The target was a bacterial nuclease A inhibitor-like protein, or possibly one domain of it. The site was made mostly of loops, with acidic side chains among exposed hydrophobic ones.

Target sequence: MNGIDQLKKSSEGLLWISEANYPFEIFTWDNTDILTSALVLKRAGYPPDTPIEVQTLDQFFAPATTEEDWHNEAEKAQVKQYQALEQTLSDCLTDIQVYRLGSTTIDIYIAGKTAEGTVAGLSTKVVET

Starting minibinder, 63 residues: SERERNLLAGEIFDEYLRARRERRPFRASPELKALFREFREEYSHEEMLEFRREYRRARRAAR

The predicted pose of the binder on its target:
């Protein structure tokens, strides 16, 4: 099973939890472009002056991979699923950065390099109002 | 009453989402944390978001 297939399997059925919940989608950018904020904006179809924030994989996942004393059993199981997804991303991609595009309804690109040197990863959305 | 309980659920959920957005720990008394756990077991995420919307409307109206 290749890295993209592992990402699909690990992310299938999961939603990123915010003010609206969105699934993860696989993306693969078929060239050798250097991964930068500018590339991500271009590939996502955003103007180059769009607000963009970059964070680490750990920073992005921390709210979802940290068990809390008020979690019920379903929430504890979800923490384990997110921990597995983060591990899969780290196993399949190198130099991972998380890009947050826009404001209010924020497009998320969890992007890194495959073993073949192409840019790939997962996208989702976060709503913050 | 049920309305008061729903508004409390909405208020707690609003603070939880704000803390998550601001990347800070959710802080609440042991009593509020226990009540939040009960709400999370009783209500779906969508229901909690509806209570949050109701709370925010009530907060604006009280201004």
């Amino acid at each position: 099973m290749n890295g993209i297939d592992q990402l699909k399997k690990s992310s299938e059925g999961l939603l990123w939890i915010s003010e609206a919940n969105y699934p993860f989608e696989i993306f693969t950018w078929d060239n050798t472009d250097i991964l930068t904020s500018a590339l991500v904006l271009k590939r996502a179809g955003y103007p180059p002056d769009t607000p963009i924030e970059v964070q680490t994989l750990d920073q992005f996942f921390a709210p979802a991979t940290t068990e809390e004393d008020w979690h019920n059993e379903a929430e504890k199981a979800q923490v384990k699923q997110y921990q597995a997804l983060e591990q899969t991303l780290s196993d399949c991609l190198t130099d991972i950065q998380v890009y947050r595009l826009g404001s209010t309804t924020i497009d998320i690109y969890i992007a890194g390099k495959t073993a073949e040197g192409t840019v790939a990863g997962l996208s989702t959305k976060v709503v913050e109002t | 009453s049920e309305r008061e309980r729903n508004l409390l659920a909405g208020e707690i959920f609003d603070e939880y989402l704000r803390a998550r957005r601001e990347r800070r720990p959710f802080r609440a008394s042991p009593e509020l944390k226990a009540l939040f756990r009960e709400f999370r077991e009783e209500y779906s995420h969508e229901e909690m978001l509806e209570f949050r919307r109701e709370y925010r409307r009530a907060r604006r109206a009280a201004r």

All structures here were modeled, so every effect on binding is a prediction and none was measured. Each candidate carried one replacement in the binder and was compared with the incumbent, the best design up to that point.

## Candidate 1: E41A

E41A removed a negative charge from helix 2 of the starting design, which had no reliable placement on the target. Introducing it left the predicted affinity about the same. The binder still had no dependable pose, so there were no contacts to interpret.

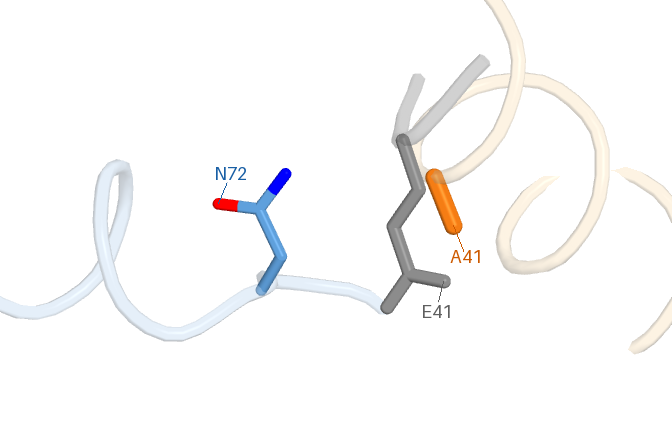
E41A near target N72, with the old side chain gray, the new one orange and target residues blue. Throughout, dashed lines are the polar contacts of just the one model drawn; a bond that most other predictions lack is treated as absent in the text.

## Candidate 2: F26W

F26W enlarged an aromatic residue in the loop after helix 1, where no contacts could yet be assigned. Relative to the incumbent, it seemed to leave modeled complex formation unaffected. The pose remained uncertain.

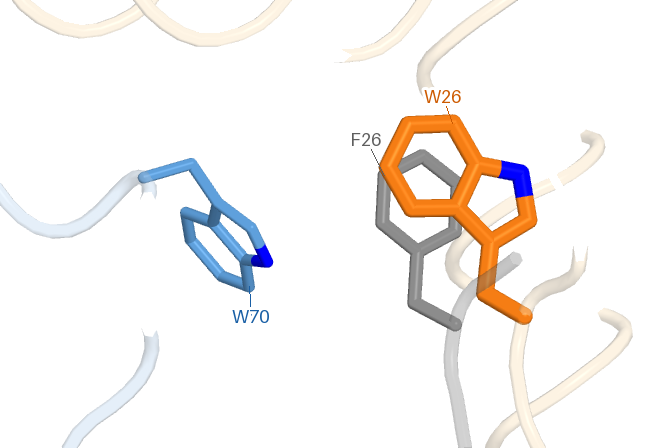
F26W beside target W70.

## Candidate 3: K33S

K33S shortened a helix 2 lysine that likewise had no assignable partner. Once it was introduced, the design became a tighter binder in the prediction, and the incumbent. A credible pose emerged, with S33 grazing target D69 and W70. The small side chain probably let the helix approach that loop.

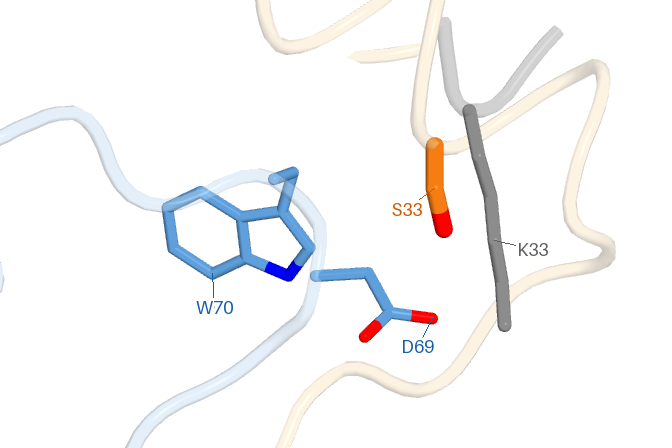
K33S with target D69 and W70.

## Candidate 4: S33R

S33R put a long, positive side chain where serine had brushed target D69 and W70. Taken alone, this variant was predicted to bind less tightly than the incumbent. The pose became unreliable again. Since lysine had behaved similarly, small size apparently mattered more here than a charge complementary to D69.

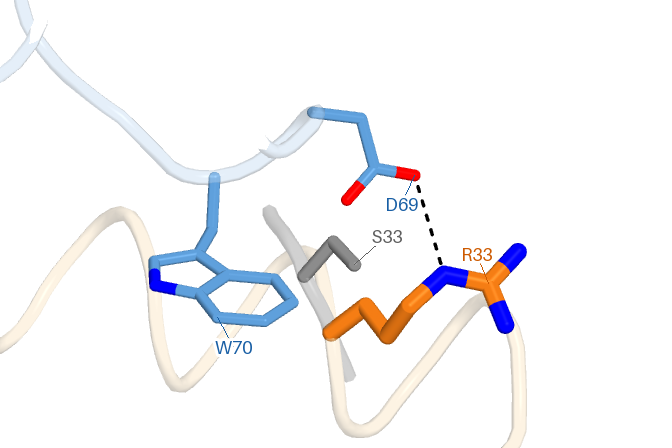
S33R with target D69 and W70.

## Candidate 5: F26M

F26M replaced the loop phenylalanine, which now lay against target W70 and hydrogen-bonded to it through its own backbone. After the replacement, the binder was expected to bind much as before. M26 held no lasting contact, and binder R23 lost a salt bridge to target E53. Possible compensation came from binder R20 bonding to the target's P63 backbone and binder R21 pairing with target E128.

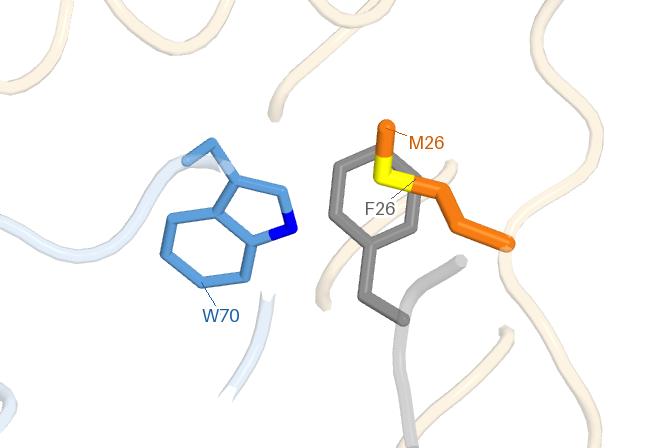
F26M beside target W70.

## Candidate 6: R21Y

R21Y changed a helix 1 arginine that formed a salt bridge with target E19 and rested on E128. The binder bearing it stuck to the modeled target about as well as the incumbent. Tyrosine hydrogen-bonded to E19 and lay against both glutamates, suggesting that a neutral donor could stand in for the charge.

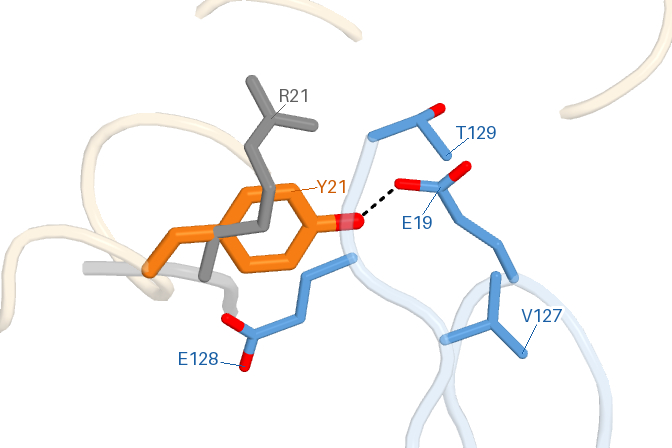
R21Y with target E19, V127, E128 and T129.

## Candidate 7: E46R

E46R reversed the charge of a helix 3 residue with no persistent target contact. Introducing it lowered the predicted affinity, and the pose became uncertain. Contacts did not explain this, although glutamate may have stabilized the start of the helix, where negative charge is generally favorable.

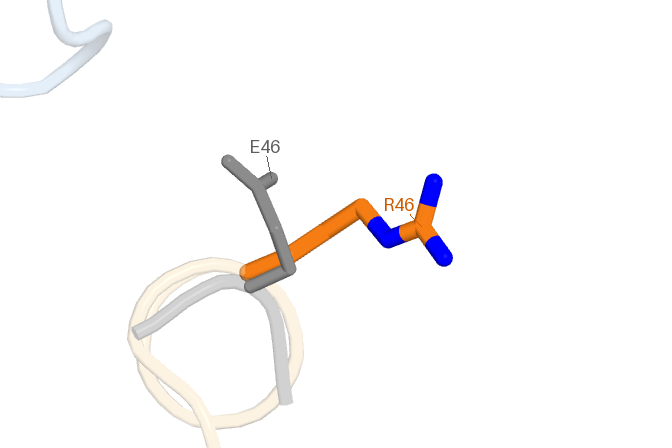
E46R, with no target residue near enough to draw.

## Candidate 8: R21K

R21K kept the positive charge at the helix 1 position that touched target E19 and E128. Relative to the incumbent, it appeared neither to favor nor to disfavor the computed complex. Lysine rested on E128 without bridging to E19. Together with the tyrosine result, this implied that the salt bridge was dispensable.

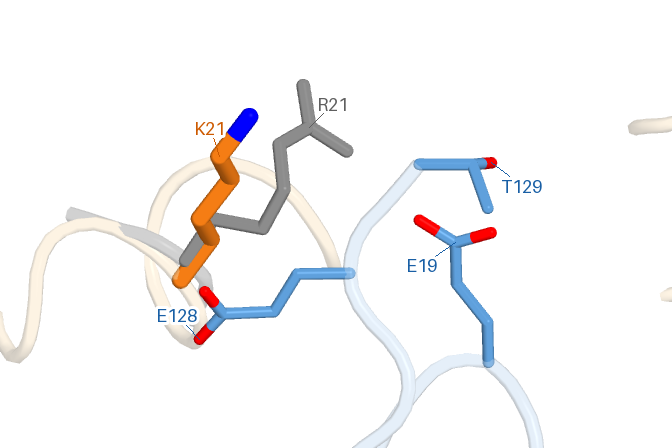
R21K with target E19, E128 and T129.

## Candidate 9: L17V

L17V shortened a helix 1 leucine that sat against target S18. With it in place, the design became a far weaker binder in the model and had no trustworthy pose. Valine may have lacked the reach, or its branching near the backbone may have suited this helix poorly.

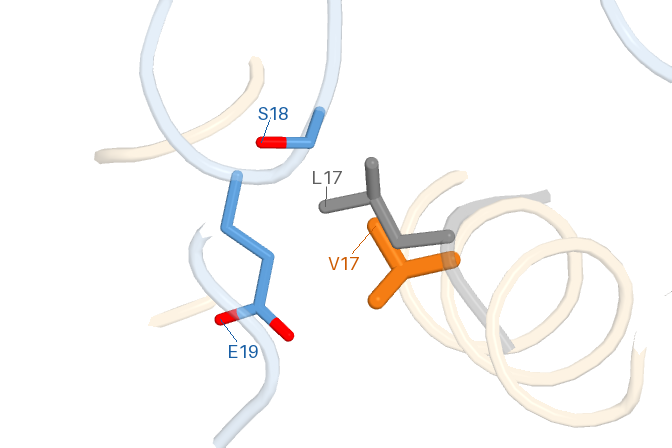
L17V with target S18 and E19.

## Candidate 10: L49V

L49V shortened a helix 3 leucine that sat against target E19. On its own, this variant was predicted to bind far more tightly than the incumbent, and it was carried forward with K33S. Valine kept the E19 contact, while binder R52 gained hydrogen bonds to target T129, including its backbone. Less bulk plausibly let helix 3 settle against the target's C-terminus.

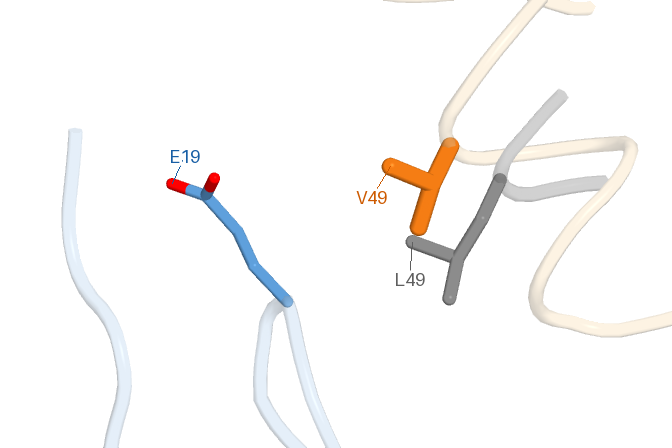
L49V beside target E19.

## Candidate 11: R40K

R40K exchanged a helix 2 arginine that formed a salt bridge with target E75. After the replacement, the binder was computed to bind tighter, and the incumbent became K33S/R40K/L49V. Lysine kept the bridge, pressed against target W70 and E75, and hydrogen-bonded to the W70 backbone. Its compact charged tip probably fitted between these partners better than arginine's broad one.

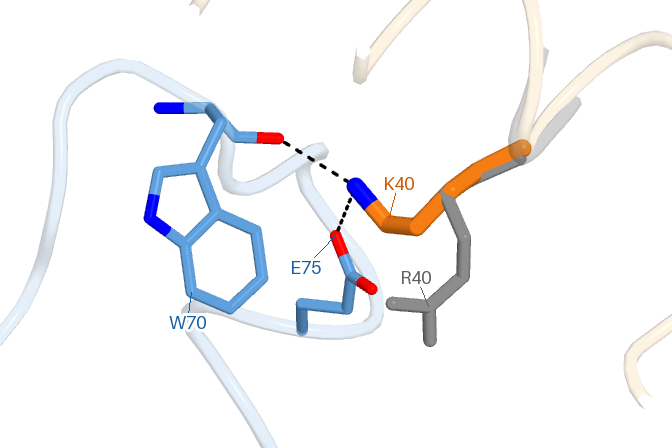
R40K with target W70 and E75.

## Candidate 12: Y16D

Y16D replaced a helix 1 tyrosine that touched both I17 and W70 of the target. The binder bearing it was predicted to stick far worse than the incumbent. Aspartate touched only W70, and binder R20, P25 and S33 also lost contacts. A short, charged side chain presumably could not span the two hydrophobic residues.

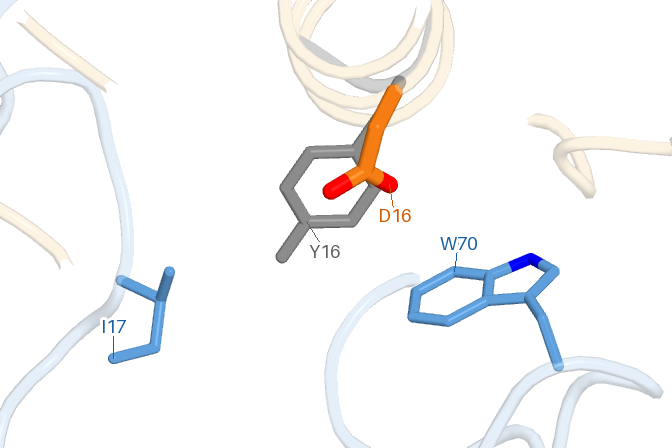
Y16D with target I17 and W70.

## Candidate 13: R24D

R24D reversed the charge of a loop arginine that only skimmed target P63. Introducing it sharply lowered the predicted affinity. D24 had no stable partner, and the binder lost its Y16 contact with target I17, its P25 contact with A62 and its F26 backbone bond to W70. The effect was probably indirect, through loop shape or repulsion from the acidic target.

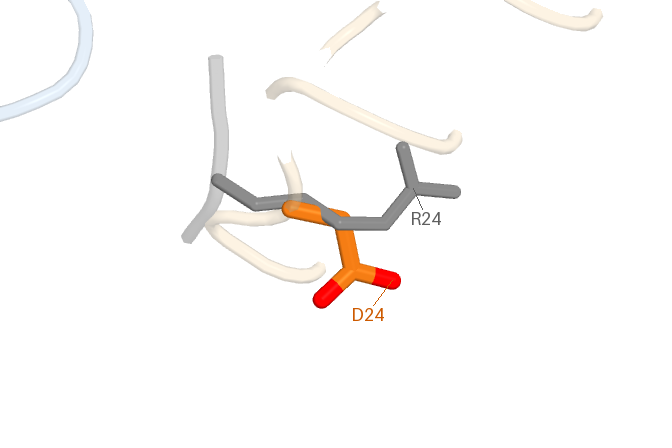
R24D, with the old binder overlaid on the new pose and no target residue near enough to draw.

## Candidate 14: R20M

R20M replaced a helix 1 arginine that lay against target I17 and P63 and hydrogen-bonded to the I17 backbone. Relative to the incumbent, it seemed to disfavor the modeled complex. Methionine touched target W16 and P63 but left I17. The lost bond alone may not explain this, since R21Y had shed it harmlessly; the lost packing or positive charge may also have mattered.

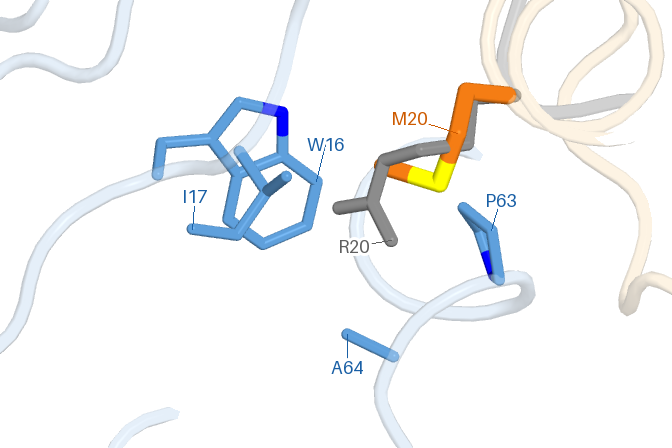
R20M with target W16, I17, P63 and A64.

## Candidate 15: R37K

R37K changed a helix 2 arginine that rested on target W70 and hydrogen-bonded to the D69 backbone. The design became neither a tighter nor a weaker binder in the prediction. Lysine lost the bond but touched target W70 and N72, so a long, basic side chain against W70 appeared sufficient.

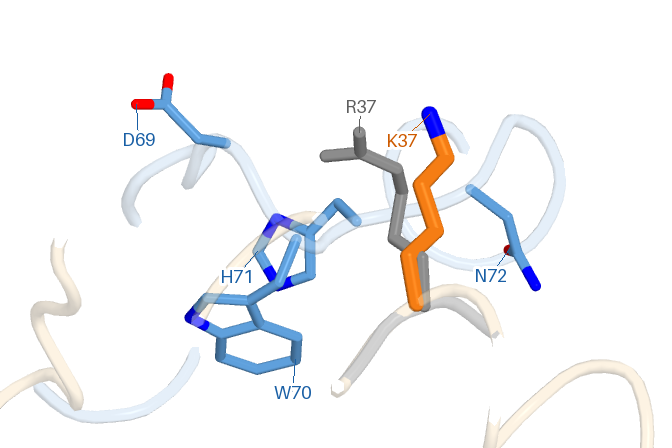
R37K with target D69, W70, H71 and N72.

## Candidate 16: H45Y

H45Y enlarged a helix 3 histidine that touched target N21 and hydrogen-bonded to it and to the S18 and E19 backbone. Taken alone, the variant was expected to bind less tightly than the incumbent. Tyrosine lay against target I17 and N21 but kept only the S18 bond. Binder V49 left target E19 and R52 lost a bond to T129, suggesting that the larger ring displaced helix 3.

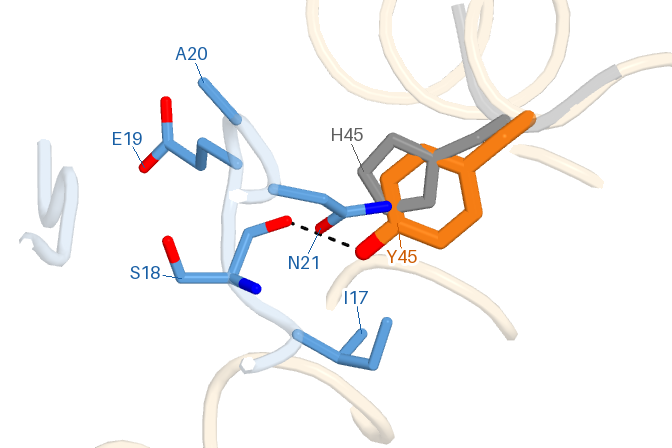
H45Y with the target stretch from I17 to N21.

## Candidate 17: F26H

F26H put a polar ring in place of the loop phenylalanine that lay against target W70 and bonded to it through its backbone. After this replacement, the binder was predicted to bind far more loosely. The backbone bond moved to target E68, binder R27 lost its salt bridge to E68, and P25 left target A62. Methionine had been tolerated earlier without touching W70, so the loop may have needed a nonpolar residue to hold its shape.

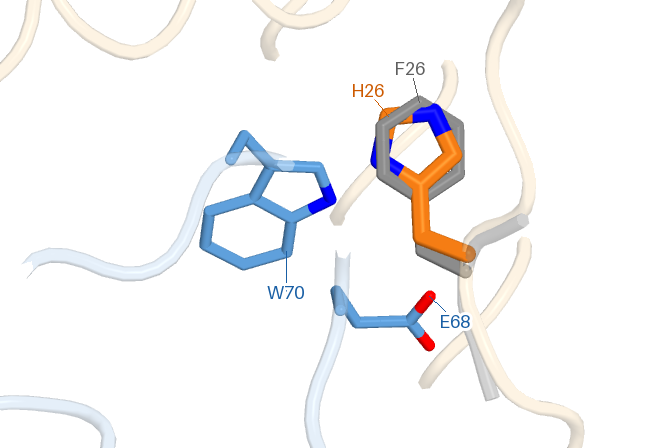
F26H with target E68 and W70.

## Candidate 18: R52H

R52H shortened a helix 3 arginine that formed a salt bridge with target E19 and hydrogen bonds with T129. The binder bearing it was computed to stick about as well as the incumbent. Histidine hardly reached E19, but binder R53 took over the bridge and R56 bonded to the T129 backbone, which probably covered the loss.

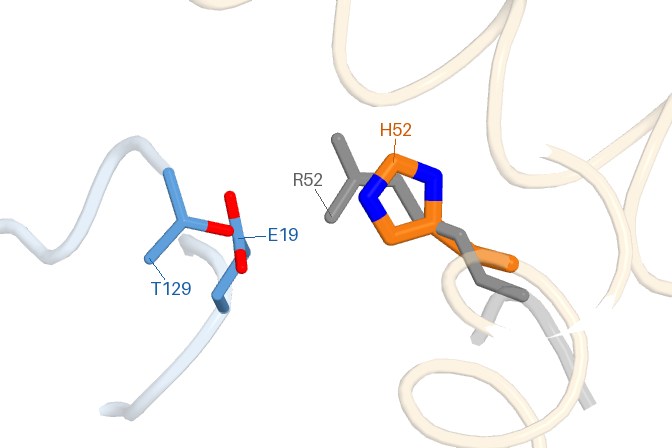
R52H with target E19 and T129.

## The final design and the target's preferences

The best design was K33S/R40K/L49V, with a confidently modeled interface and far better predicted binding than the start.

Final sequence: SERERNLLAGEIFDEYLRARRERRPFRASPELSALFREFKEEYSHEEMVEFRREYRRARRAAR

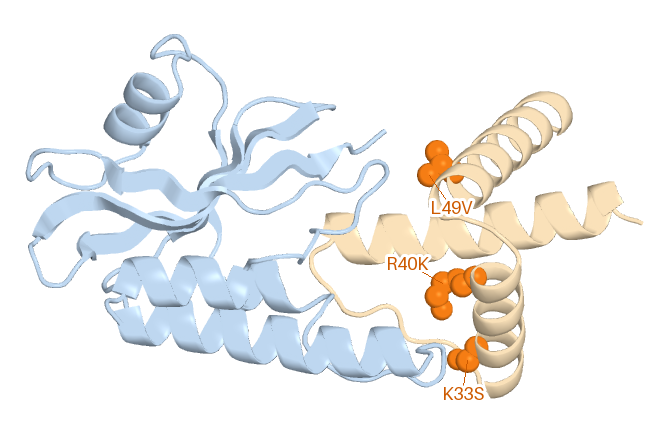
The whole complex, with the target pale blue, the binder pale orange and the side chains changed from the start as orange spheres.

The predictions favored a binder that surrounded target W70, using Y16, F26, S33, F36, R37 and K40. Position 16 did best with an aromatic ring that also reached target I17, position 26 with a nonpolar residue, and position 33 with a small one. Lysine at 40 joined W70 to target E75.

Along the target's I17 to N21 loop, they favored leucine at binder position 17, arginine at 20, a compact hydrogen-bonding histidine at 45 and valine at 49. Positions 21, 37 and 52 tolerated the alternatives tried, although helix 3 kept arginines engaged with target E19 and T129.

The models argued against long basic residues at 33, aspartate at 16 or 24, valine at 17, methionine at 20, histidine at 26 and extra bulk at 45 or 49. Arginine at 46 was also disfavored, so the target's acidity did not make added positive charge useful everywhere.